# Mutating an antibody Fv against an orphan protein

The target is an orphan protein, and the sequence used here may be just one domain of it.

Target sequence: MNTHESAELMLETGLFYTATTLARTFRESPEKGQRVIKNILANARYTVLVDHSPVKKYKVTAIDGRTMTIDQLQRKAILIKRPCFIGAQQV

Starting Fv: VH: QVQLVQSGAEVKKPGSSVKVSCKASGYIFTYYDINWVRQAPGQGLEWMGWINISDGSTYYNPKFKGRVTITADKSTSTAYMELSSLRSEDTAVYYCARDEDNIGMDYWGQGTTVTVSS VL: DIVMTQSPDSLAVSLGERATINCRSSQSLDGDDGPSSIEWYQQKPGQPPKLLIYKTSIRYSGVPDRFSGSGSGTDFTLTISSLQAEDVAVYYCFHNYDDPSTFGGGTKVEIK

The predicted pose of the binder on its target:
Amino acid sequence: MNTHESAELMLETGLFYTATTLARTFRESPEKGQRVIKNILANARYTVLVDHSPVKKYKVTAIDGRTMTIDQLQRKAILIKRPCFIGAQQV
Amino acid sequence: QVQLVQSGAEVKKPGSSVKVSCKASGYIFTYYDINWVRQAPGQGLEWMGWINISDGSTYYNPKFKGRVTITADKSTSTAYMELSSLRSEDTAVYYCARDEDNIGMDYWGQGTTVTVSS
Amino acid sequence: DIVMTQSPDSLAVSLGERATINCRSSQSLDGDDGPSSIEWYQQKPGQPPKLLIYKTSIRYSGVPDRFSGSGSGTDFTLTISSLQAEDVAVYYCFHNYDDPSTFGGGTKVEIK
Repeated sequence: MNTHESAELMLETGLFYTATTLARTFRESPEKGQRVIKNILANARYTVLVDHSPVKKYKVTAIDGRTMTIDQLQRKAILIKRPCFIGAQQV
Repeated sequence: QVQLVQSGAEVKKPGSSVKVSCKASGYIFTYYDINWVRQAPGQGLEWMGWINISDGSTYYNPKFKGRVTITADKSTSTAYMELSSLRSEDTAVYYCARDEDNIGMDYWGQGTTVTVSS
Repeated sequence: DIVMTQSPDSLAVSLGERATINCRSSQSLDGDDGPSSIEWYQQKPGQPPKLLIYKTSIRYSGVPDRFSGSGSGTDFTLTISSLQAEDVAVYYCFHNYDDPSTFGGGTKVEIK
């Protein structure tokens, strides 16, 4: 797991993660999960929402201002490629 | 309003341990991590480790070879740093600092002077 | 460990003049996702440090506009555009890019 790959997954799922749950998703150690979360928080390209209950956990809501992964945008464009008022690019 | 108040100065002999307290007020203690940073006389800042107050996980600078233990008591909003097997080079001012996830160490305690002398 | 090397160690600047502090990391702080970031801290004599800049260039709340940060990769800069008397302090850069986090050695800023 690297920082970008992990942030894209977090954006795609829209879920809150702890270091442990993020690391488990990639079958990595909790220590790697903690490093990745710190690097996401330190990089201004990521928009992160923090939820504190029951424990502190993190959700990526945007990457460089986009609120969907590139895969999600391509999927949305496929679903709406016939004109239906959403102008996403065809995949 | 946010305040971190540390325990008083300590004079210790080599080989002993010190436990410094850091009592937080004016904010929700479990929302923020606590870092520990020290500064030897006339020297720069040295990062020691941190604790995630929410889940109790910690990380320590390997320089200290497991001599550092960082803990917290949620019921008293107090973080602790214990440094064992003290040496003269551990003489320093020890700071606690609140860490805001997307920002950094935004509030610091007043510092605790630990003097290690034979 | 990533070593953060500050230069100069000491800087004397006339009131109202520009002060420039450099911080160089021993390895690039650019990750697979682009540039990572650093923080800058100010410490006045007898006081704890104070956060000035985070994410390389964003001023912390209450920090005057004369403070600015920039840089990427291995090279980072803190600039004080018009030095004031209250800016006499030691300035530290700090990274949390890889374990362990480290501070720079500090730069003492004095009035010429």

The site spans a helical face bearing Gln34, Arg35, Lys38, Leu41 and Ala42, a neighbouring strand-and-loop region around Val55, Lys56 and Tyr58, and the target's N-terminus. Numbering runs sequentially along each chain, rather than following an antibody scheme. Residues labelled heavy-chain or light-chain belong to the antibody, and all others to the target.

Every structure and outcome here comes from computational prediction, with no laboratory measurement behind it. Each design is built on and compared with the working design, initially the starting Fv, and its mutations are kept only if the modelled interaction gets stronger.

## Heavy-chain D55P + D101P, light-chain S37P

What do three prolines do at the interface? The modelled interaction gets much weaker, and no reliable pose emerges. Heavy-chain Asp101 had formed a salt bridge with Lys56 and a hydrogen bond with Tyr58, neither of which proline can supply. The other two positions only grazed the target, but proline could distort their loops too.

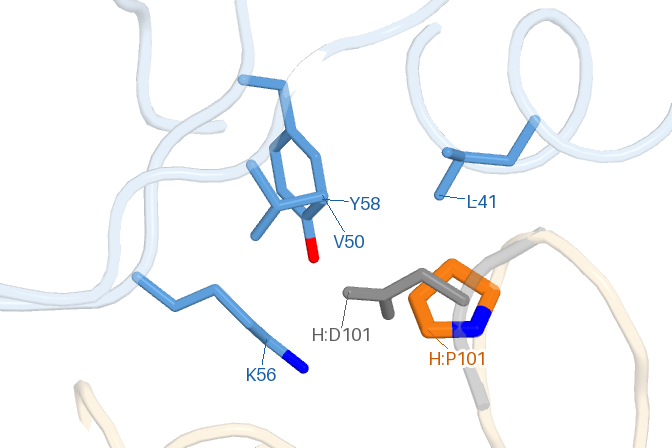
Heavy-chain D101P, laid onto the earlier pose near Leu41, Lys56 and Tyr58, with the old side chain gray, the new one orange and target residues blue. The close-ups each come from a single predicted structure, whose polar contacts are dashed; a bond that most other predictions lack is treated as absent in the text.

## Heavy-chain D55E, light-chain D32S + P35H

How does the Fv fare with these changes at opposite edges of the site? Its modelled interaction weakens, leaving the pose uncertain. Light-chain Asp32 had rested against Asn2 and hydrogen-bonded to the His4 backbone, which a shorter, neutral serine may do less well. Replacing light-chain Pro35 could also loosen that loop.

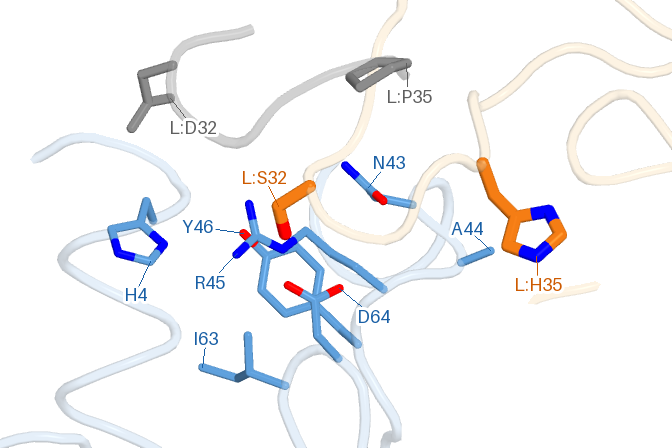
Light-chain D32S + P35H, laid onto the earlier pose near His4, Asn43, Arg45 and Tyr46.

## Heavy-chain N52L + S57K + N102Q

What follows from larger side chains in CDR-H2 and CDR-H3? The modelled interaction gets stronger, and this becomes the working design. Heavy-chain Gln102 lies against Leu41 as asparagine did, while heavy-chain Leu52 now brushes Gln34 and heavy-chain Lys57 just reaches Thr20.

Elsewhere, heavy-chain Tyr59 settles against Gln34 and light-chain Lys55 hydrogen-bonds to the Leu41 backbone, although heavy-chain Asp33 loses its salt bridge to Lys38. A better overall fit is plausible, but no single mutation can take the credit.

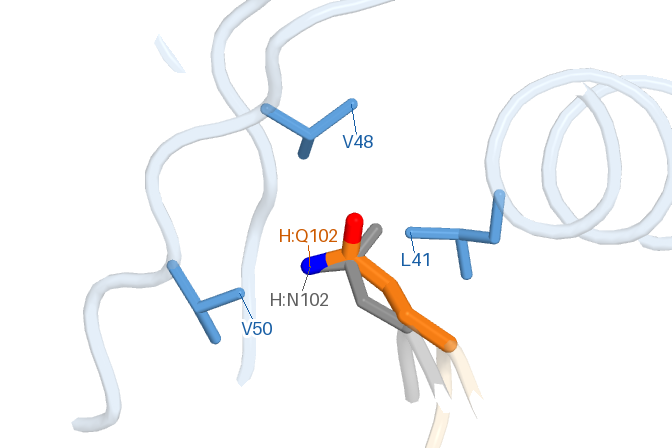
Heavy-chain N102Q beside Leu41, Val48 and Val50.

## Heavy-chain D33N + D55E, light-chain S37D

Can acidic groups be redistributed this way? The result is a much weaker modelled interaction with no dependable pose. Heavy-chain Asp33 had paired with Lys56, and asparagine keeps its shape without its charge. The new light-chain Asp37 also puts a charge near nonpolar Ala42. Either could be costly.

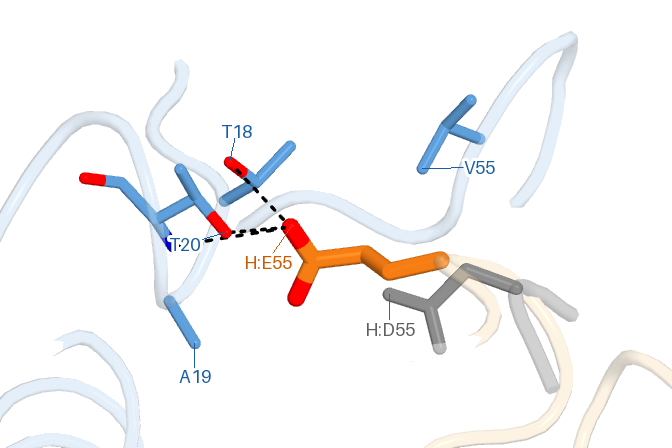
Heavy-chain D55E near Thr18, Thr20 and Val55.

## Light-chain N96F

Does an aromatic ring suit this CDR-L3 position? The modelled interaction gets weaker. Phenylalanine keeps the backbone hydrogen bond to Arg35 and leans on Lys38, but cannot make asparagine's side-chain bond to Arg35. Light-chain Tyr97 also loses its backbone bond to that arginine. New contacts, including one from light-chain Ser101 to Arg35, apparently fail to replace the original polar arrangement.

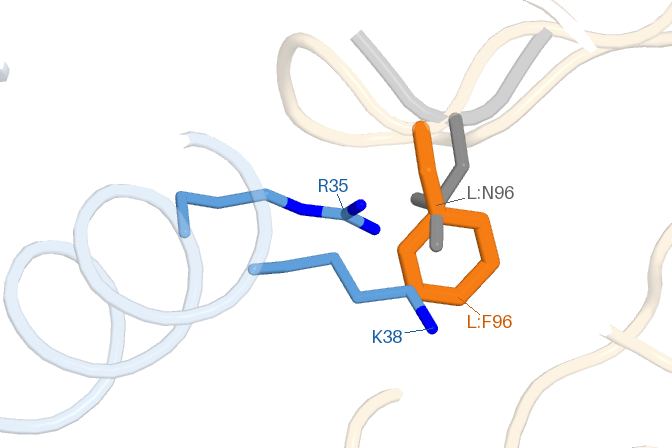
Light-chain N96F beside Arg35 and Lys38.

## Heavy-chain D33A

What happens when this aspartate is trimmed to alanine? The modelled interaction becomes far weaker. The salt bridge to Lys56 disappears, the pose shifts, and contacts with Val55 and Asn2 are lost as well. Since this is the only mutation, the aspartate seems to help position the whole Fv.

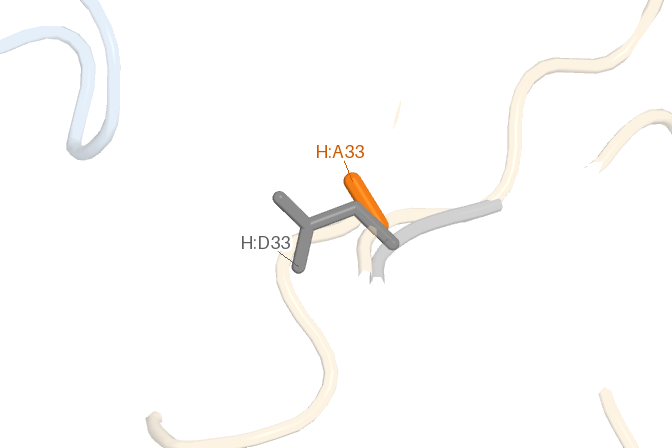
Heavy-chain D33A, with the old binder laid onto the new pose and no target residue close enough to draw.

## Heavy-chain D101E, light-chain S37R + D98W

Is there room for three bulkier residues? The modelled interaction weakens sharply. Heavy-chain Glu101 preserves the bonds to Lys56 and Tyr58, light-chain Arg37 presses against Ala42, and light-chain Trp98 only skims Arg35, as aspartate did. These contacts do not explain the loss, though adding an arginine and removing an acid may suit this basic surface poorly.

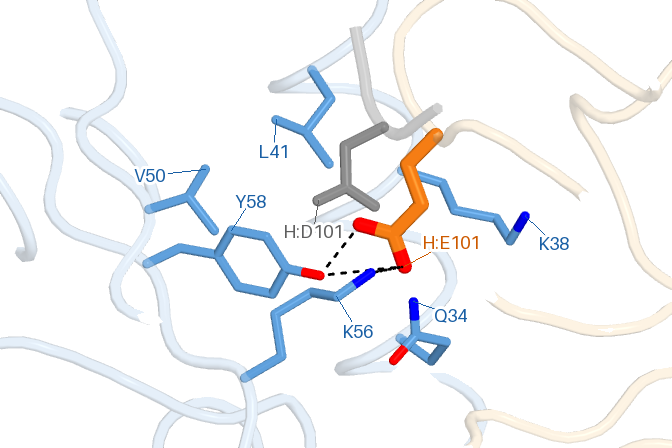
Heavy-chain D101E among Lys38, Leu41, Lys56 and Tyr58.

## Heavy-chain D101Y, light-chain P35T + N96S

How does a tyrosine in CDR-H3 fare alongside two small polar replacements? The modelled interaction is much weaker, and the Fv has no well-defined placement. Tyrosine cannot reproduce the salt bridge from heavy-chain Asp101 to Lys56, and serine may be too short for the bond light-chain Asn96 made to Arg35.

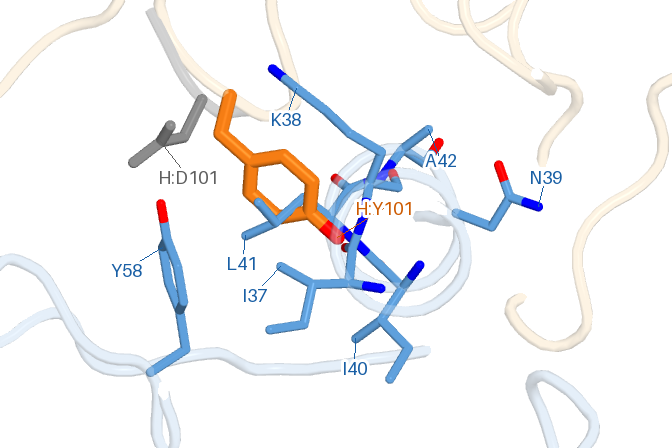
Heavy-chain D101Y, laid onto the earlier pose near Lys38, Leu41 and Tyr58.

## Heavy-chain D99Y

Can tyrosine stand in for this CDR-H3 aspartate? The swap weakens the modelled interaction. In the working design, heavy-chain Asp99 forms a salt bridge with Lys38, whereas tyrosine finds no steady partner. Contacts from CDR-H2 to Val55 and the Lys56 backbone also lapse, suggesting that the charge pair steadies its surroundings.

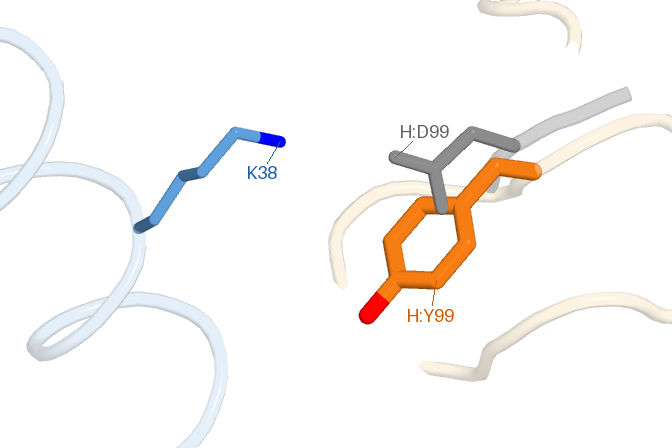
Heavy-chain D99Y near Lys38.

## Heavy-chain Y31K + Q102V, light-chain K55V

What comes of a lysine in CDR-H1 and two valines near the helix? A far weaker modelled interaction results, without a trustworthy pose. Heavy-chain Tyr31 had lain against His52, and its replacement brings positive charge near Lys56. The short valines may fail to reach Leu41 and Ala42, and light-chain Val55 has no amine to bond to the Leu41 backbone.

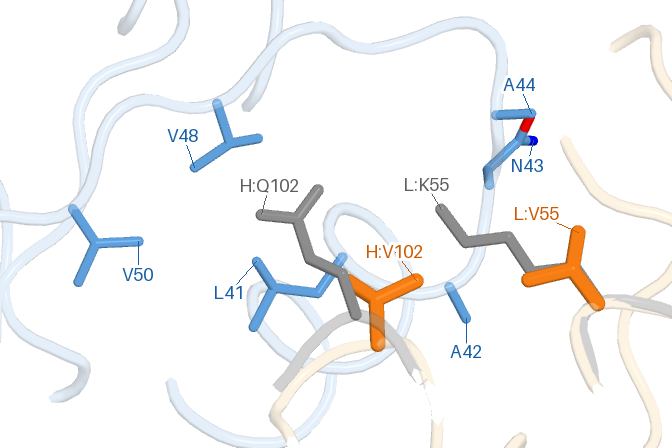
Heavy-chain Q102V and light-chain K55V, laid onto the earlier pose near Leu41, Ala42 and Ala44.

## Heavy-chain D99Q + D101F, light-chain Y97I

What if CDR-H3 trades two acids for neutral residues while CDR-L3 gains an isoleucine? The modelled interaction gets much weaker, and no pose is convincing. The heavy-chain salt bridges to Lys38 and Lys56 from these positions become impossible, a likely cause. Light-chain Tyr97 had bonded to Arg35 and Asn39 through its backbone, so isoleucine's effect is harder to judge.

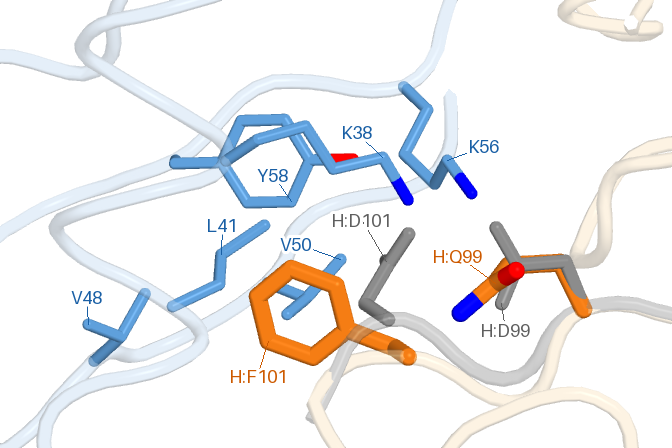
Heavy-chain D99Q + D101F, laid onto the earlier pose near Lys38, Leu41, Lys56 and Tyr58.

## Heavy-chain Y59G, light-chain D98L + D99N

How much do the side chains facing Gln34 and Arg35 matter? Changing them together leaves the modelled interaction far weaker. Glycine removes the heavy-chain ring that lay against Gln34, and light-chain Asn99 merely brushes Arg35 where aspartate formed a salt bridge. Light-chain position 98 stays peripheral. The two lost contacts are plausible causes, but their shares are unknown.

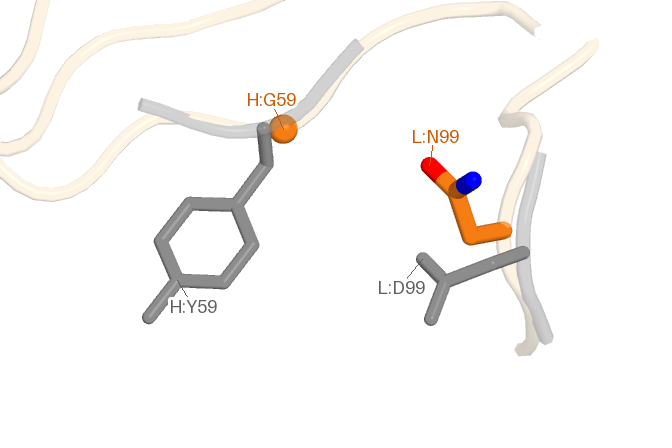
Heavy-chain Y59G and light-chain D99N, with the old binder laid onto the new pose and no target residue near enough to show.

## Light-chain S37W + N96S + S101D

What do these three changes along the helix achieve? They greatly weaken the modelled interaction and leave the pose unresolved. Tryptophan may crowd Ala42, and light-chain Ser96 may again fall short of Arg35. An aspartate near that arginine is chemically reasonable, but its own effect is hidden here.

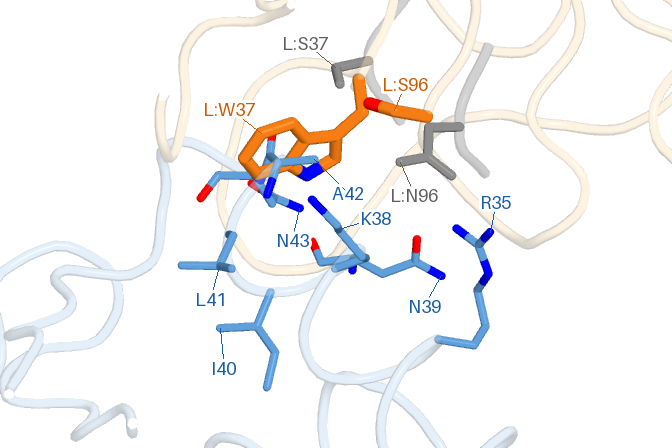
Light-chain S37W + N96S, laid onto the earlier pose near Arg35, Lys38, Asn39 and Ala42.

## Heavy-chain D55E

What does this glutamate do by itself? The modelled interaction strengthens, and the mutation joins the working design. Glutamate rests on Val55 as aspartate did, while light-chain Lys55 loses its bond to the Leu41 backbone, so the contacts offer no clear explanation. The extra methylene may simply fit better. The earlier losses involving D55E probably came from its companion mutations.

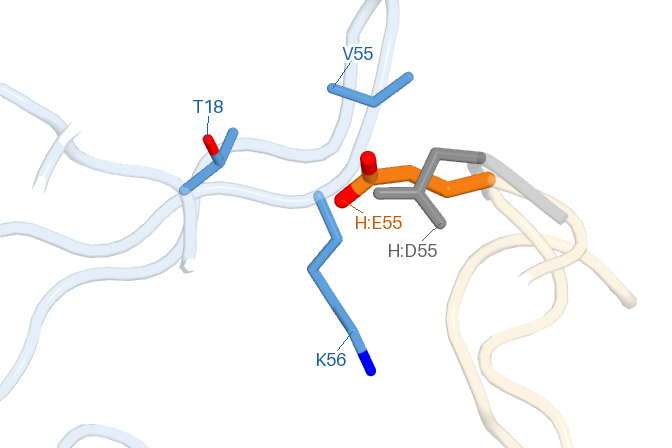
Heavy-chain D55E beside Thr18, Val55 and Lys56.

## Light-chain D98P

Can a residue that only grazes Arg35 become proline? The modelled interaction gets far weaker. That slight contact vanishes, and across the interface heavy-chain Ser54 loses its hold on Val55 and Lys56 while heavy-chain Lys57 loses a hydrogen bond to Thr20. Other contacts form without compensating. Proline may reshape CDR-L3, and the lost charge may matter too.

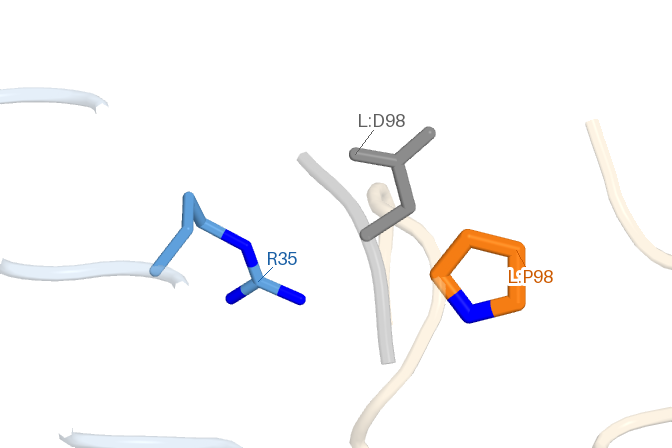
Light-chain D98P near Arg35.

## Heavy-chain Y31D + E55D, light-chain N96F

How does an acid facing His52 combine with two previously seen residues? The modelled interaction is substantially weaker. Heavy-chain Asp31 gains a hydrogen bond to His52, but light-chain Phe96 again trades a side-chain bond to Arg35 for nonpolar contact, and E55D undoes a favourable change. Bonds to Thr20 and the Thr3 backbone also disappear. The effect of Y31D itself remains unclear.

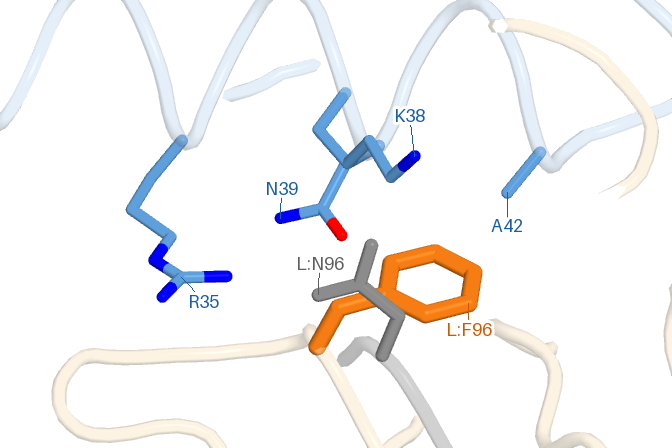
Light-chain N96F beside Arg35, Lys38, Asn39 and Ala42.

## Heavy-chain D101P, light-chain P35F + S37V

What happens when three loop positions take these nonpolar residues? The modelled interaction becomes much weaker, with no settled pose. Proline removes the heavy-chain carboxylate that served Lys56 and Tyr58. Light-chain Ser37 hydrogen-bonds to the Ala42 backbone in the working design, and valine has no hydroxyl to do so. Both losses could contribute.

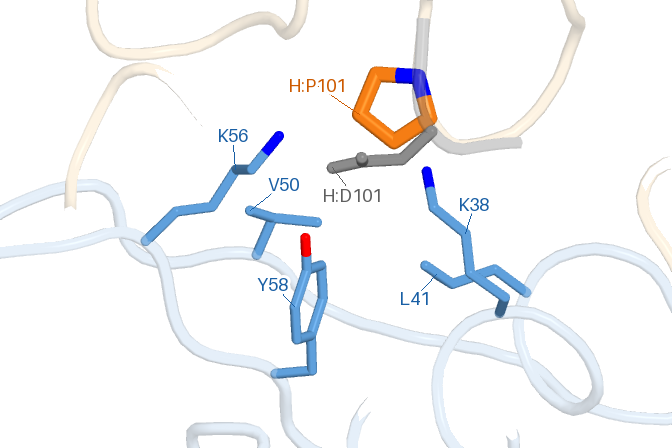
Heavy-chain D101P, laid onto the earlier pose near Leu41, Lys56 and Tyr58.

## Light-chain D32L + K55N + Y97A

How does the Fv respond to a change in each light-chain CDR? Its modelled interaction weakens greatly, and its placement is uncertain. Leucine cannot accept the hydrogen bonds that light-chain Asp32 took from the Thr3 and His4 backbone. Asparagine may not reach Ala42, and losing the tyrosine ring could unsettle CDR-L3.

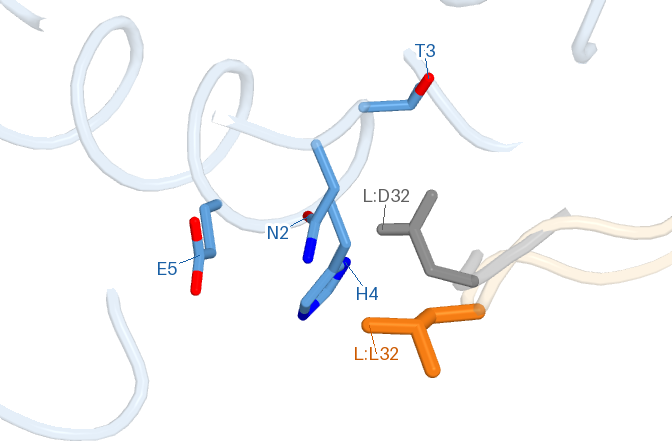
Light-chain D32L near Asn2, Thr3, His4 and Glu5.

## The resulting design and what the target wants

The best design carries heavy-chain N52L + D55E + S57K + N102Q with the original light chain. Its modelled interaction is much stronger than that of the starting Fv, and the predicted interface is moderately confident.

Final Fv: VH: QVQLVQSGAEVKKPGSSVKVSCKASGYIFTYYDINWVRQAPGQGLEWMGWILISEGKTYYNPKFKGRVTITADKSTSTAYMELSSLRSEDTAVYYCARDEDQIGMDYWGQGTTVTVSS VL: DIVMTQSPDSLAVSLGERATINCRSSQSLDGDDGPSSIEWYQQKPGQPPKLLIYKTSIRYSGVPDRFSGSGSGTDFTLTISSLQAEDVAVYYCFHNYDDPSTFGGGTKVEIK

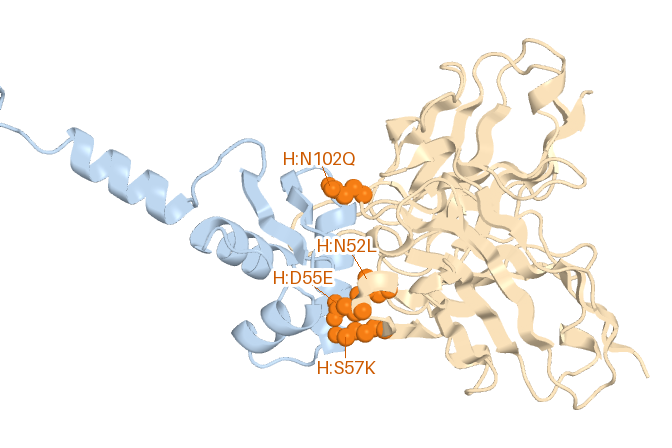
The final complex, with the target pale blue, the binder pale orange and side chains that differ from the start shown as orange spheres.

The predictions favor acidic side chains facing the target's basic residues. Single mutations support heavy-chain Asp33 opposite Lys56 and heavy-chain Asp99 opposite Lys38. Heavy-chain Asp101, at Lys56 and Tyr58, and light-chain Asp99, at Arg35, fit the same pattern, though they were changed only in combinations.

Polar partners are also favored at light-chain Asn96 for Arg35 and, less certainly, at light-chain Asp32 for the N-terminal backbone. Around these, the modelled interface places heavy-chain Trp50 and Tyr59 against Gln34, heavy-chain Gln102 against Leu41 and light-chain Asp33 against Tyr46. Glutamate is preferred to aspartate at heavy-chain position 55, beside Val55.

The predictions argue against neutralizing the salt-bridging acids, exchanging the hydrogen bond to Arg35 for aromatic bulk, or introducing proline into the contact loops, even at a position that hardly meets the target.